Scientist: The target is a nitroreductase family protein from Comamonadaceae: ELAQILSAAAHAPDHGQLVPWRFVLVPEASRTPLADVFAQALLERDPAATPEQAEQAREKAYRSPVLLLAVVDAERGDADIDLAERTVSAGCAVQNMLLMATAQGYGSALTSGKALKADSLRALFQLAPSELALCFVSIGTVLSRKAVRARPVASAYVSTLDASRGVVPGF

The starting design is a 66-residue minibinder: SSSLDPRKTFNESDFDDDDDDERVWPLGFSYEELKKLVDSLIEAYGDDKDSEFGKLVNALAEAFKQ

Computed backbone of the complex, before any changes:
């Protein structure tokens, strides 16, 4: 089941077939080093953080049974394929994994934050200078399914380029 | 190992709100919405097992049979 979730990422559109993204699983044995990084990152940006705040930062490393970091490479391979295209591909790869987890009946969450930019996080995950940490993906079993949420209507986020009038809301 | 077992429980309420350090991204699909979409896609594309899209659609459909 986990292998099927991870394999879904490979179906992402990928300009140049670069595979500019990779994922790093964080098994149980690695959660304490990650928690240390979260606390360290907090104290670096807020030296006045209390012990309670540092502990709250640490607890985020332990919330899910499956945790992985999404990483994108801004430079590897073809120099004409820029970070924006690579990041779109990575987002598609992550979304494919989330769809597969959902189909298997699991819950998931996607998180980002200030710790992704910390030097200690980069060191823990051995990120190359050209690599960026994008987000964490959490997967596990929930006790009940959430209700369907309201979705925006497509006309709220789609516009049409009109030859005379420029960008016109709607389609 | 047992540390990579998605069958273990997961408190979704831990991911309800942003804080100063963390941003939570709401997911786009419920199980029911996805099943409805996949049922529709299989009607249209279930015979396409060679393209990347067809492979993904068929893999999703197999997951719902579990």
């Amino acid at each position: 089941e986990l292998a099927q979730i991870l394999s879904a990422a490979a179906h992402a559109p990928d300009h140049g077939q670069l595979v500019p993204w990779r994922f790093v699983l964080v098994p149980e044995a690695s959660r304490t080093p990650l928690a240390d990084v979260f606390a360290q990152a907090l104290l670096e940006r807020d030296p006045a953080a209390t012990p309670e705040q540092a502990e709250q930062a640490r607890e985020k490393a332990y919330r899910s049974p499956v945790l992985l970091l999404a990483v994108v490479d801004a430079e590897r391979g073809d120099a004409d394929i820029d970070l924006a295209e690579r990041t779109v591909s990575a987002g598609c790869a992550v979304q494919n994994m989330l769809l597969m987890a959902t189909a298997q009946g699991y819950g998931s969450a996607l998180t980002s934050g200030k710790a992704l930019k910390a030097d200690s996080l980069r060191a823990l995950f051995q990120l190359a200078p050209s690599e960026l940490a994008l987000c964490f993906v959490s997967i596990g079993t929930v006790l009940s399914r959430k209700a369907v949420r309201a979705r925006p209507v497509a006309s709220a986020y789609v516009s049409t380029l009109d030859a005379s009038r420029g960008v016109v809301p709607g389609f | 190992s047992s540390s990579l077992d998605p069958r273990k429980t997961f408190n979704e309420s831990d991911f309800d709100d942003d804080d100063d350090d963390e941003r939570v991204w709401p997911l786009g699909f419920s199980y029911e919405e996805l099943k409805k979409l996949v049922d529709s896609l299989i009607e249209a594309y279930g015979d396409d097992k060679d393209s990347e899209f067809g492979k993904l659609v068929n893999a999703l459909a197999e997951a719902f049979k579990q």

Where does it sit?

Colleague: Its long opening loop follows the target around Thr141, a short strand pairs with target Leu110 to Ser112, and two helices cover target Leu99, Ala103 and His11. The structures and the effects on binding are all computational predictions, not experimental measurements. Each mutant is compared with the reference, the best design so far.

Scientist: What happens with L4S and E32D?

Colleague: The mutant scores about level with the start, which remains the reference. Loop residue Leu4 rests against target Leu25 and Pro27, which the smaller serine only grazes. Position 32, in the first helix, makes no lasting contact either way.

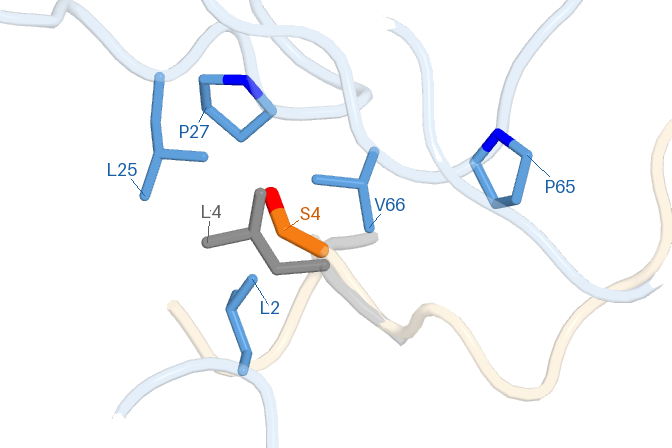
L4S, with the old side chain gray, the new one orange, and target residues including Leu25 and Pro27 blue. Dashes in these pictures mark polar contacts in a single prediction; the discussion ignores those that don't recur across predictions.

Scientist: And D5E with L56A?

Colleague: That scores below the reference. The mutant cannot be placed reliably, so its contacts are unknown. Alanine may remove the second helix's packing of Leu56 against target His11, but the loop mutation could also matter.

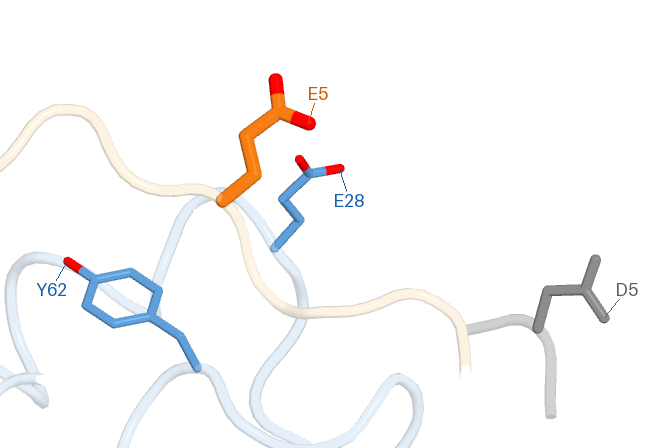
D5E, overlaid on the earlier pose, near target Glu28 and Tyr62.

Scientist: What about F10M and Y31V?

Colleague: Roughly a tie, so neither is kept. Methionine fills Phe10's place among target Ser64, Pro65 and Gly140, suggesting that another large hydrophobe suits this loop position. In the first helix, valine gives up Tyr31's packing against target Thr102, Gly105 and Arg145.

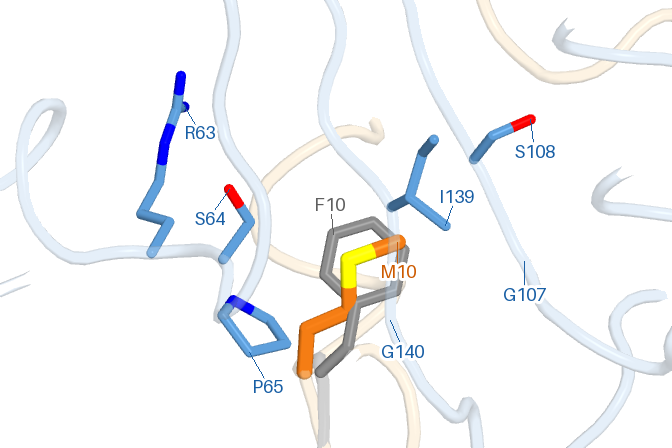
F10M among target Ser64, Pro65, Ile139 and Gly140.

Scientist: How do D5I, P6M, D19E and A59I fare?

Colleague: They score below the reference, with no dependable pose. In the reference loop, Pro6 touches target Val66 and Tyr106, and Asp19 pairs with target Lys60. Either might be disturbed, but no mutation can be singled out.

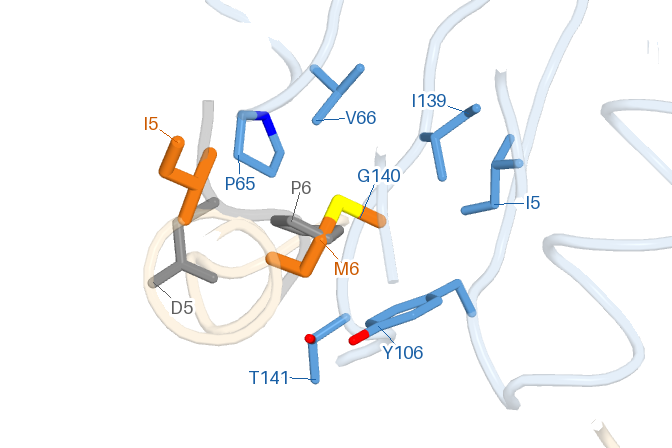
P6M and D5I near target Val66, Tyr106 and Thr141.

Scientist: And P26F with Y31R?

Colleague: This mutant scores above the reference and replaces it. Pro26, just past the strand, hardly meets the target. Phe26 packs against target Leu98, Ala109 and Leu110 and forms a backbone hydrogen bond with Leu110, plausibly because it has the amide hydrogen proline lacks. Arg31 keeps contact with target Thr102 and bonds to the backbone of Ala103. Either mutation could be responsible.

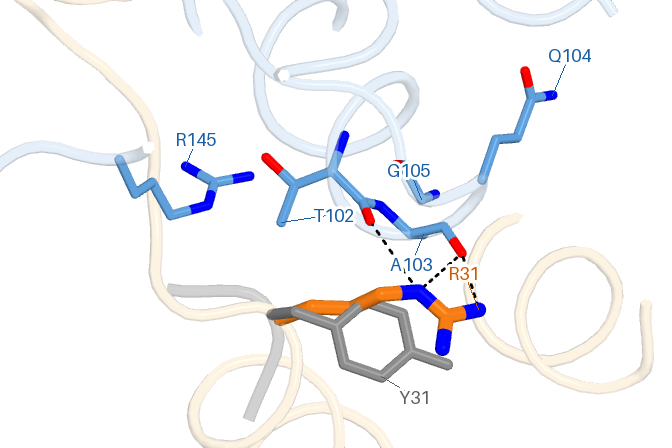
Y31R beside target Thr102, Ala103 and Gly105.

Scientist: What do D17K, D20L, D21E and E22D do?

Colleague: Together they score below the new reference. In the loop, Lys17 loses the salt bridge to target Arg149, and Leu20 finds no steady partner. Glu21 still pairs with target Arg45 but loses the backbone bond to Lys114. On the strand, the shorter Asp22 bridges to target Lys60 instead of Arg63. This basic region seems to favor precisely placed acids.

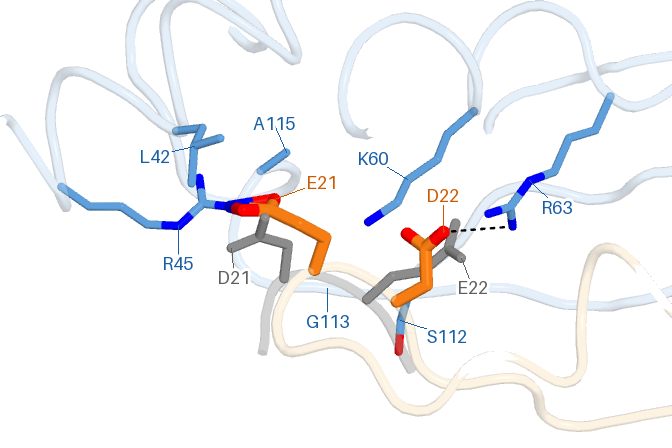
D21E and E22D near target Arg45, Lys60 and Arg63.

Scientist: F15W and D19E?

Colleague: The pair lands below the reference. Trp15 keeps Phe15's contacts and adds target Ser64, while binder Asp14 loses its hydrogen bond to target Arg63, perhaps through crowding. Glu19 also loses the bridge to target Lys60, so the cause is unresolved.

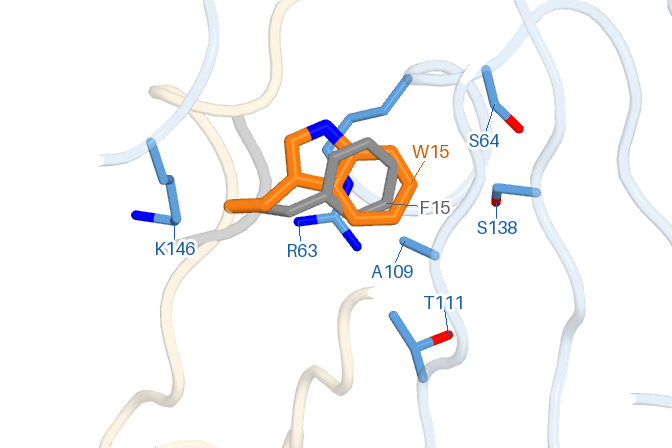
F15W among target Arg63, Ser64, Ala109 and Thr111.

Scientist: What about E22R alone?

Colleague: It scores below the reference. Glu22 lies against target Lys60 and Thr111 and pairs with Arg63. Arginine abandons these, only brushing target Ser112 and Gly113, and binder Asp19 loses its salt bridge. Like charges probably repel here.

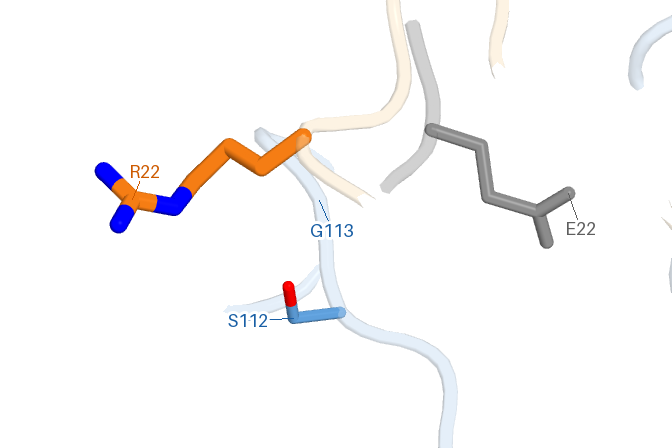
E22R near target Ser112 and Gly113, with the old binder overlaid on the new pose.

Scientist: And E52D?

Colleague: Essentially unchanged, so Glu52 stays. Both acids hydrogen-bond from the second helix to target His11, which apparently accepts either length.

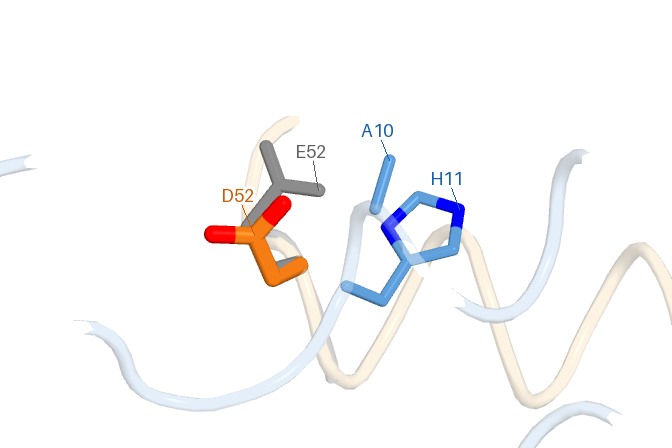
E52D beside target Ala10 and His11.

Scientist: How does E22G do?

Colleague: It falls below the reference. Glycine loses the bridge to target Arg63 and the packing against Lys60 and Thr111. Since it adds no positive charge, losing glutamate's contacts appears costly even without repulsion, though glycine may also loosen the strand.

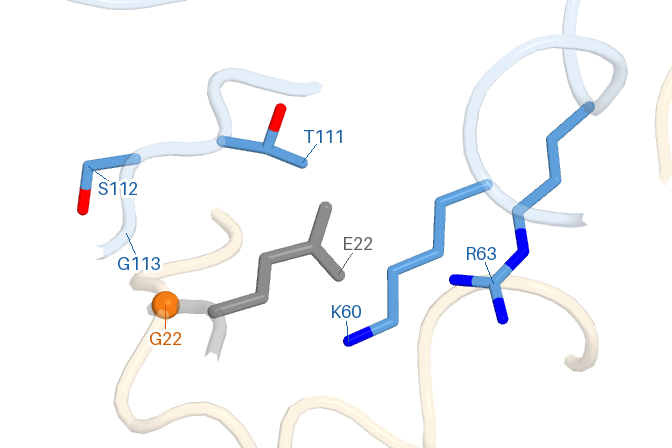
E22G near target Lys60, Arg63 and Thr111.

Scientist: P6L with L34H?

Colleague: That scores far below the reference. Leu6 retains proline's bonds to target Thr141 and reaches additional target residues, including Leu2 and Ile5. In the first helix, Leu34 covers target Leu99, Thr102 and Ala103, whereas histidine loses Ala103. A polar ring on this largely nonpolar patch is a plausible cause, but it is not isolated.

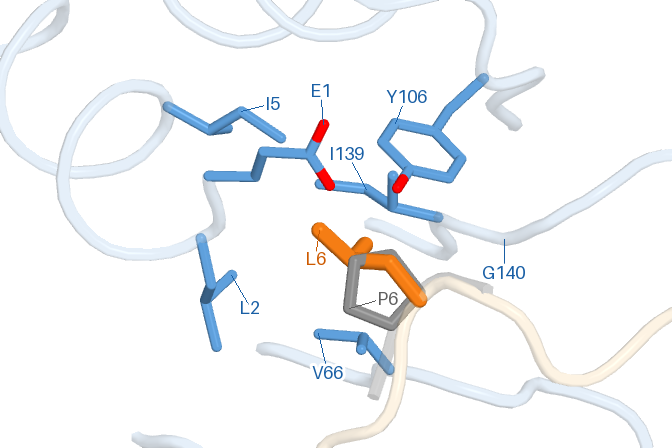
P6L among target Leu2, Ile5, Val66 and Tyr106.

Scientist: What about F15E, S30E, R31M and A59V?

Colleague: The mutant drops far below the reference and has no trustworthy pose. Glutamate puts charge where Phe15's ring meets target Ala109 and Thr111, and methionine cannot supply Arg31's side-chain hydrogen bond. Both are possible causes, while Ser30 and Ala59 have little contact to lose.

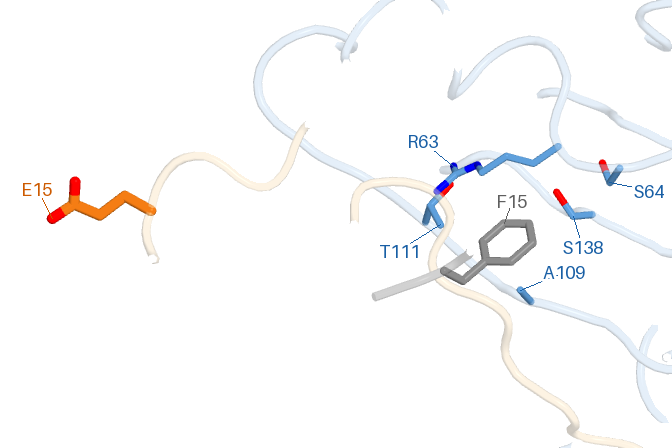
F15E, overlaid on the earlier pose, near target Arg63, Ala109 and Thr111.

Scientist: And E22N, R23D, E52L and Q66M?

Colleague: These score below the reference. Neutral Asn22 still touches target Lys60 but loses Arg63, consistent with a need for glutamate. Asp23 retains the backbone bond to target Ser112, Leu52 loses the hydrogen bond to target His11, and terminal Met66 picks up target Gln104.

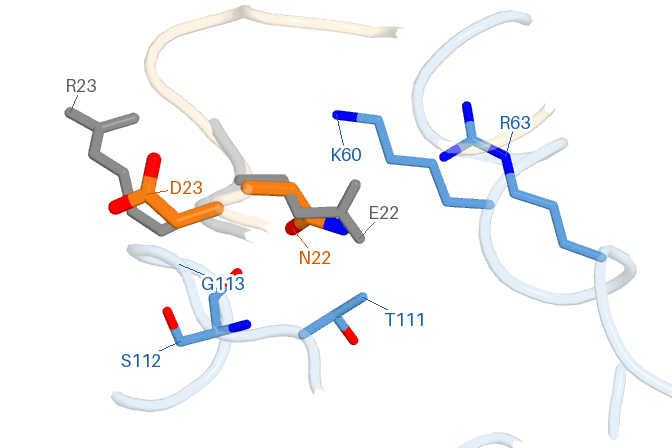
E22N and R23D near target Lys60, Arg63 and Ser112.

Scientist: What do W25A and F29L do?

Colleague: They score above the reference, and both carry forward. On the strand, alanine keeps the backbone bond to target Leu110 but sheds Trp25's packing against target Leu110, Thr111, Ser112 and Cys135. In the following loop, Leu29 only skims target Leu99, where Phe29 packs. Binder Gly28 regains a backbone bond to target Arg151, but the contacts do not really explain the gain.

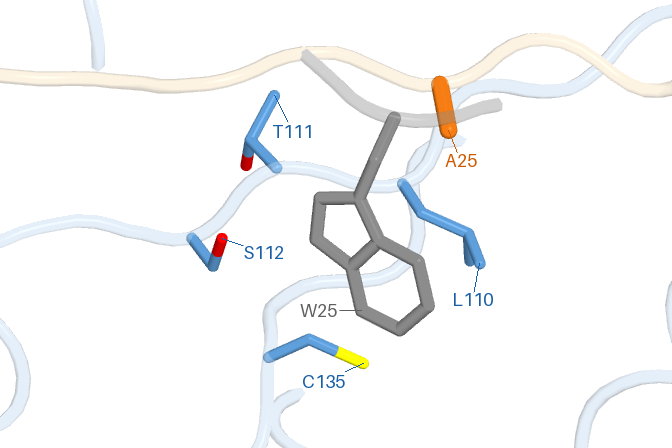
W25A beside target Leu110, Thr111, Ser112 and Cys135.

Scientist: F15Y?

Colleague: It scores on a par with the new reference and is not kept. Tyrosine preserves the ring's packing against target Arg63, Ala109 and Thr111. Its added hydrogen bond to target Ser138 may merely repay the cost of taking a hydroxyl out of water.

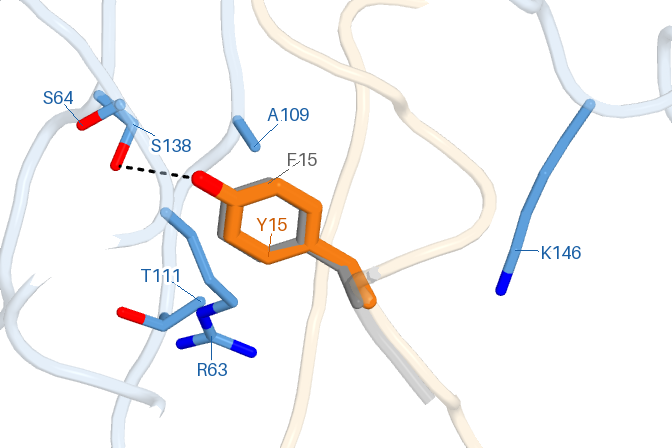
F15Y among target Arg63, Ala109, Thr111 and Ser138.

Scientist: How about D17E, R23Y, S51T and A59E?

Colleague: Scoring above the reference, this mutant takes its place. Glu17 preserves the bridge to target Arg149, and position 51 stays out of contact. Tyr23 keeps the strand's backbone bond while adding packing against target Ser112 and Gly113. Glu59 reaches and hydrogen-bonds to target His11, which alanine does not. These additions are plausible contributors, though neither is tested alone.

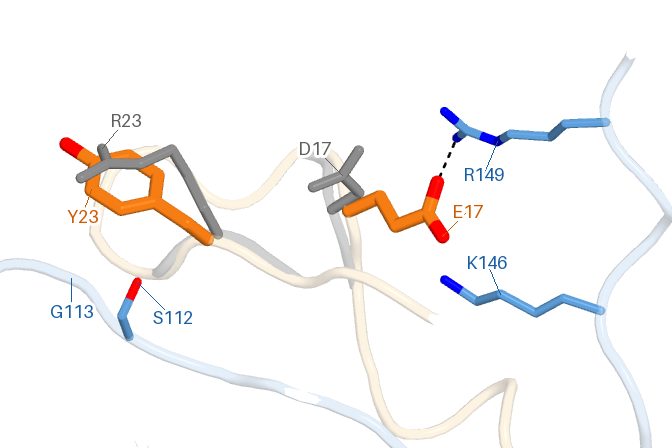
R23Y and D17E with target Ser112, Gly113, Lys146 and Arg149.

Scientist: And G28P?

Colleague: About even, so Gly28 remains. Proline keeps this loop's backbone bond to target Arg151 and also leans against that residue, without evident benefit.

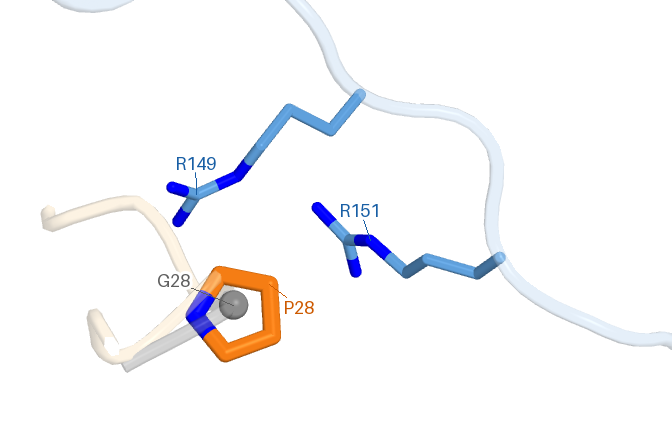
G28P near target Arg149 and Arg151.

Scientist: What does E12L do?

Colleague: It scores above the reference and is kept. Like glutamate, Leu12 packs against target Val142 and Arg145 and makes a backbone bond to Ser144, but it loses Lys146. Neighboring binder Ser13 gains a backbone bond to target Ser144. Leucine may better suit the valine and the arginine's aliphatic stem, helping the loop settle.

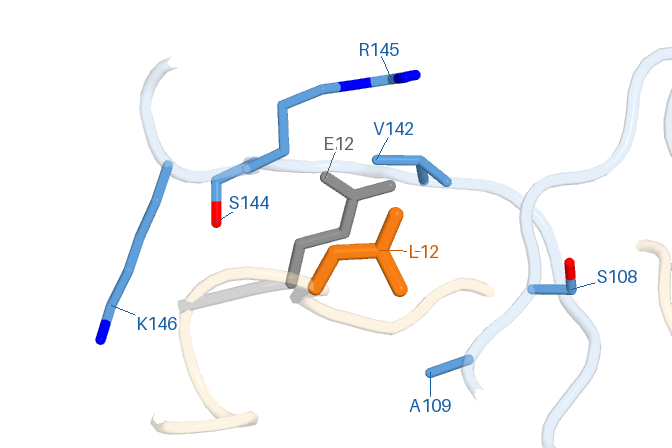
E12L beside target Val142, Ser144, Arg145 and Lys146.

Scientist: Which design is best overall?

Colleague: That one, carrying E12L, D17E, R23Y, W25A, P26F, F29L, Y31R, S51T and A59E. It scores far above the start, with a confidently predicted interface. Its sequence is: SSSLDPRKTFNLSDFDEDDDDEYVAFLGLSREELKKLVDSLIEAYGDDKDTEFGKLVNELAEAFKQ

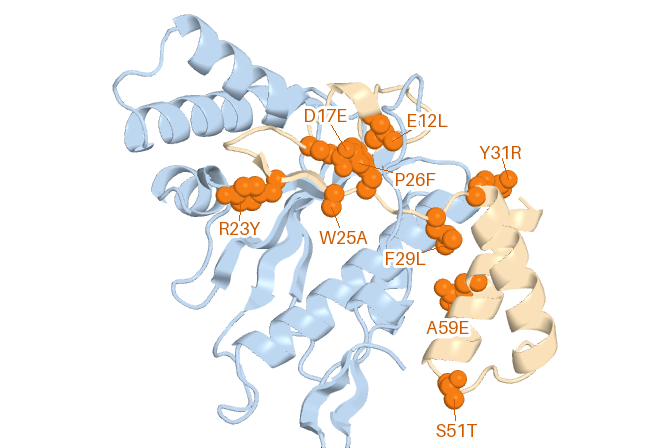
The final complex, with the target pale blue, the binder pale orange, and side chains differing from the start as orange spheres.

Scientist: So what does this target want from a binder?

Colleague: The predictions favor an extended chain making backbone bonds to target Thr141, Ser144, Leu110 and Ser112. Along the binder, they favor a large hydrophobe at 10, leucine at 12, and phenylalanine or tyrosine at 15. Acids at 17, 19, 21 and 22 meet the target's basic residues, with the clearest evidence for Glu22 against target Arg63.

Binder Tyr23, Ala25, Phe26, Arg31 and Glu59 are favored, though only as parts of combinations. On the helices, nonpolar Leu34, Leu60 and Phe64 cover the patch around target Leu99 and Ala103, while acids at 52 and 59 join Leu56 around target His11.

The predictions argue against replacing Glu22. Less certainly, since these mutations come with others, they discourage charge or extra bulk at 15, a longer acid at 19, a polar residue at 34, and trimming Leu56.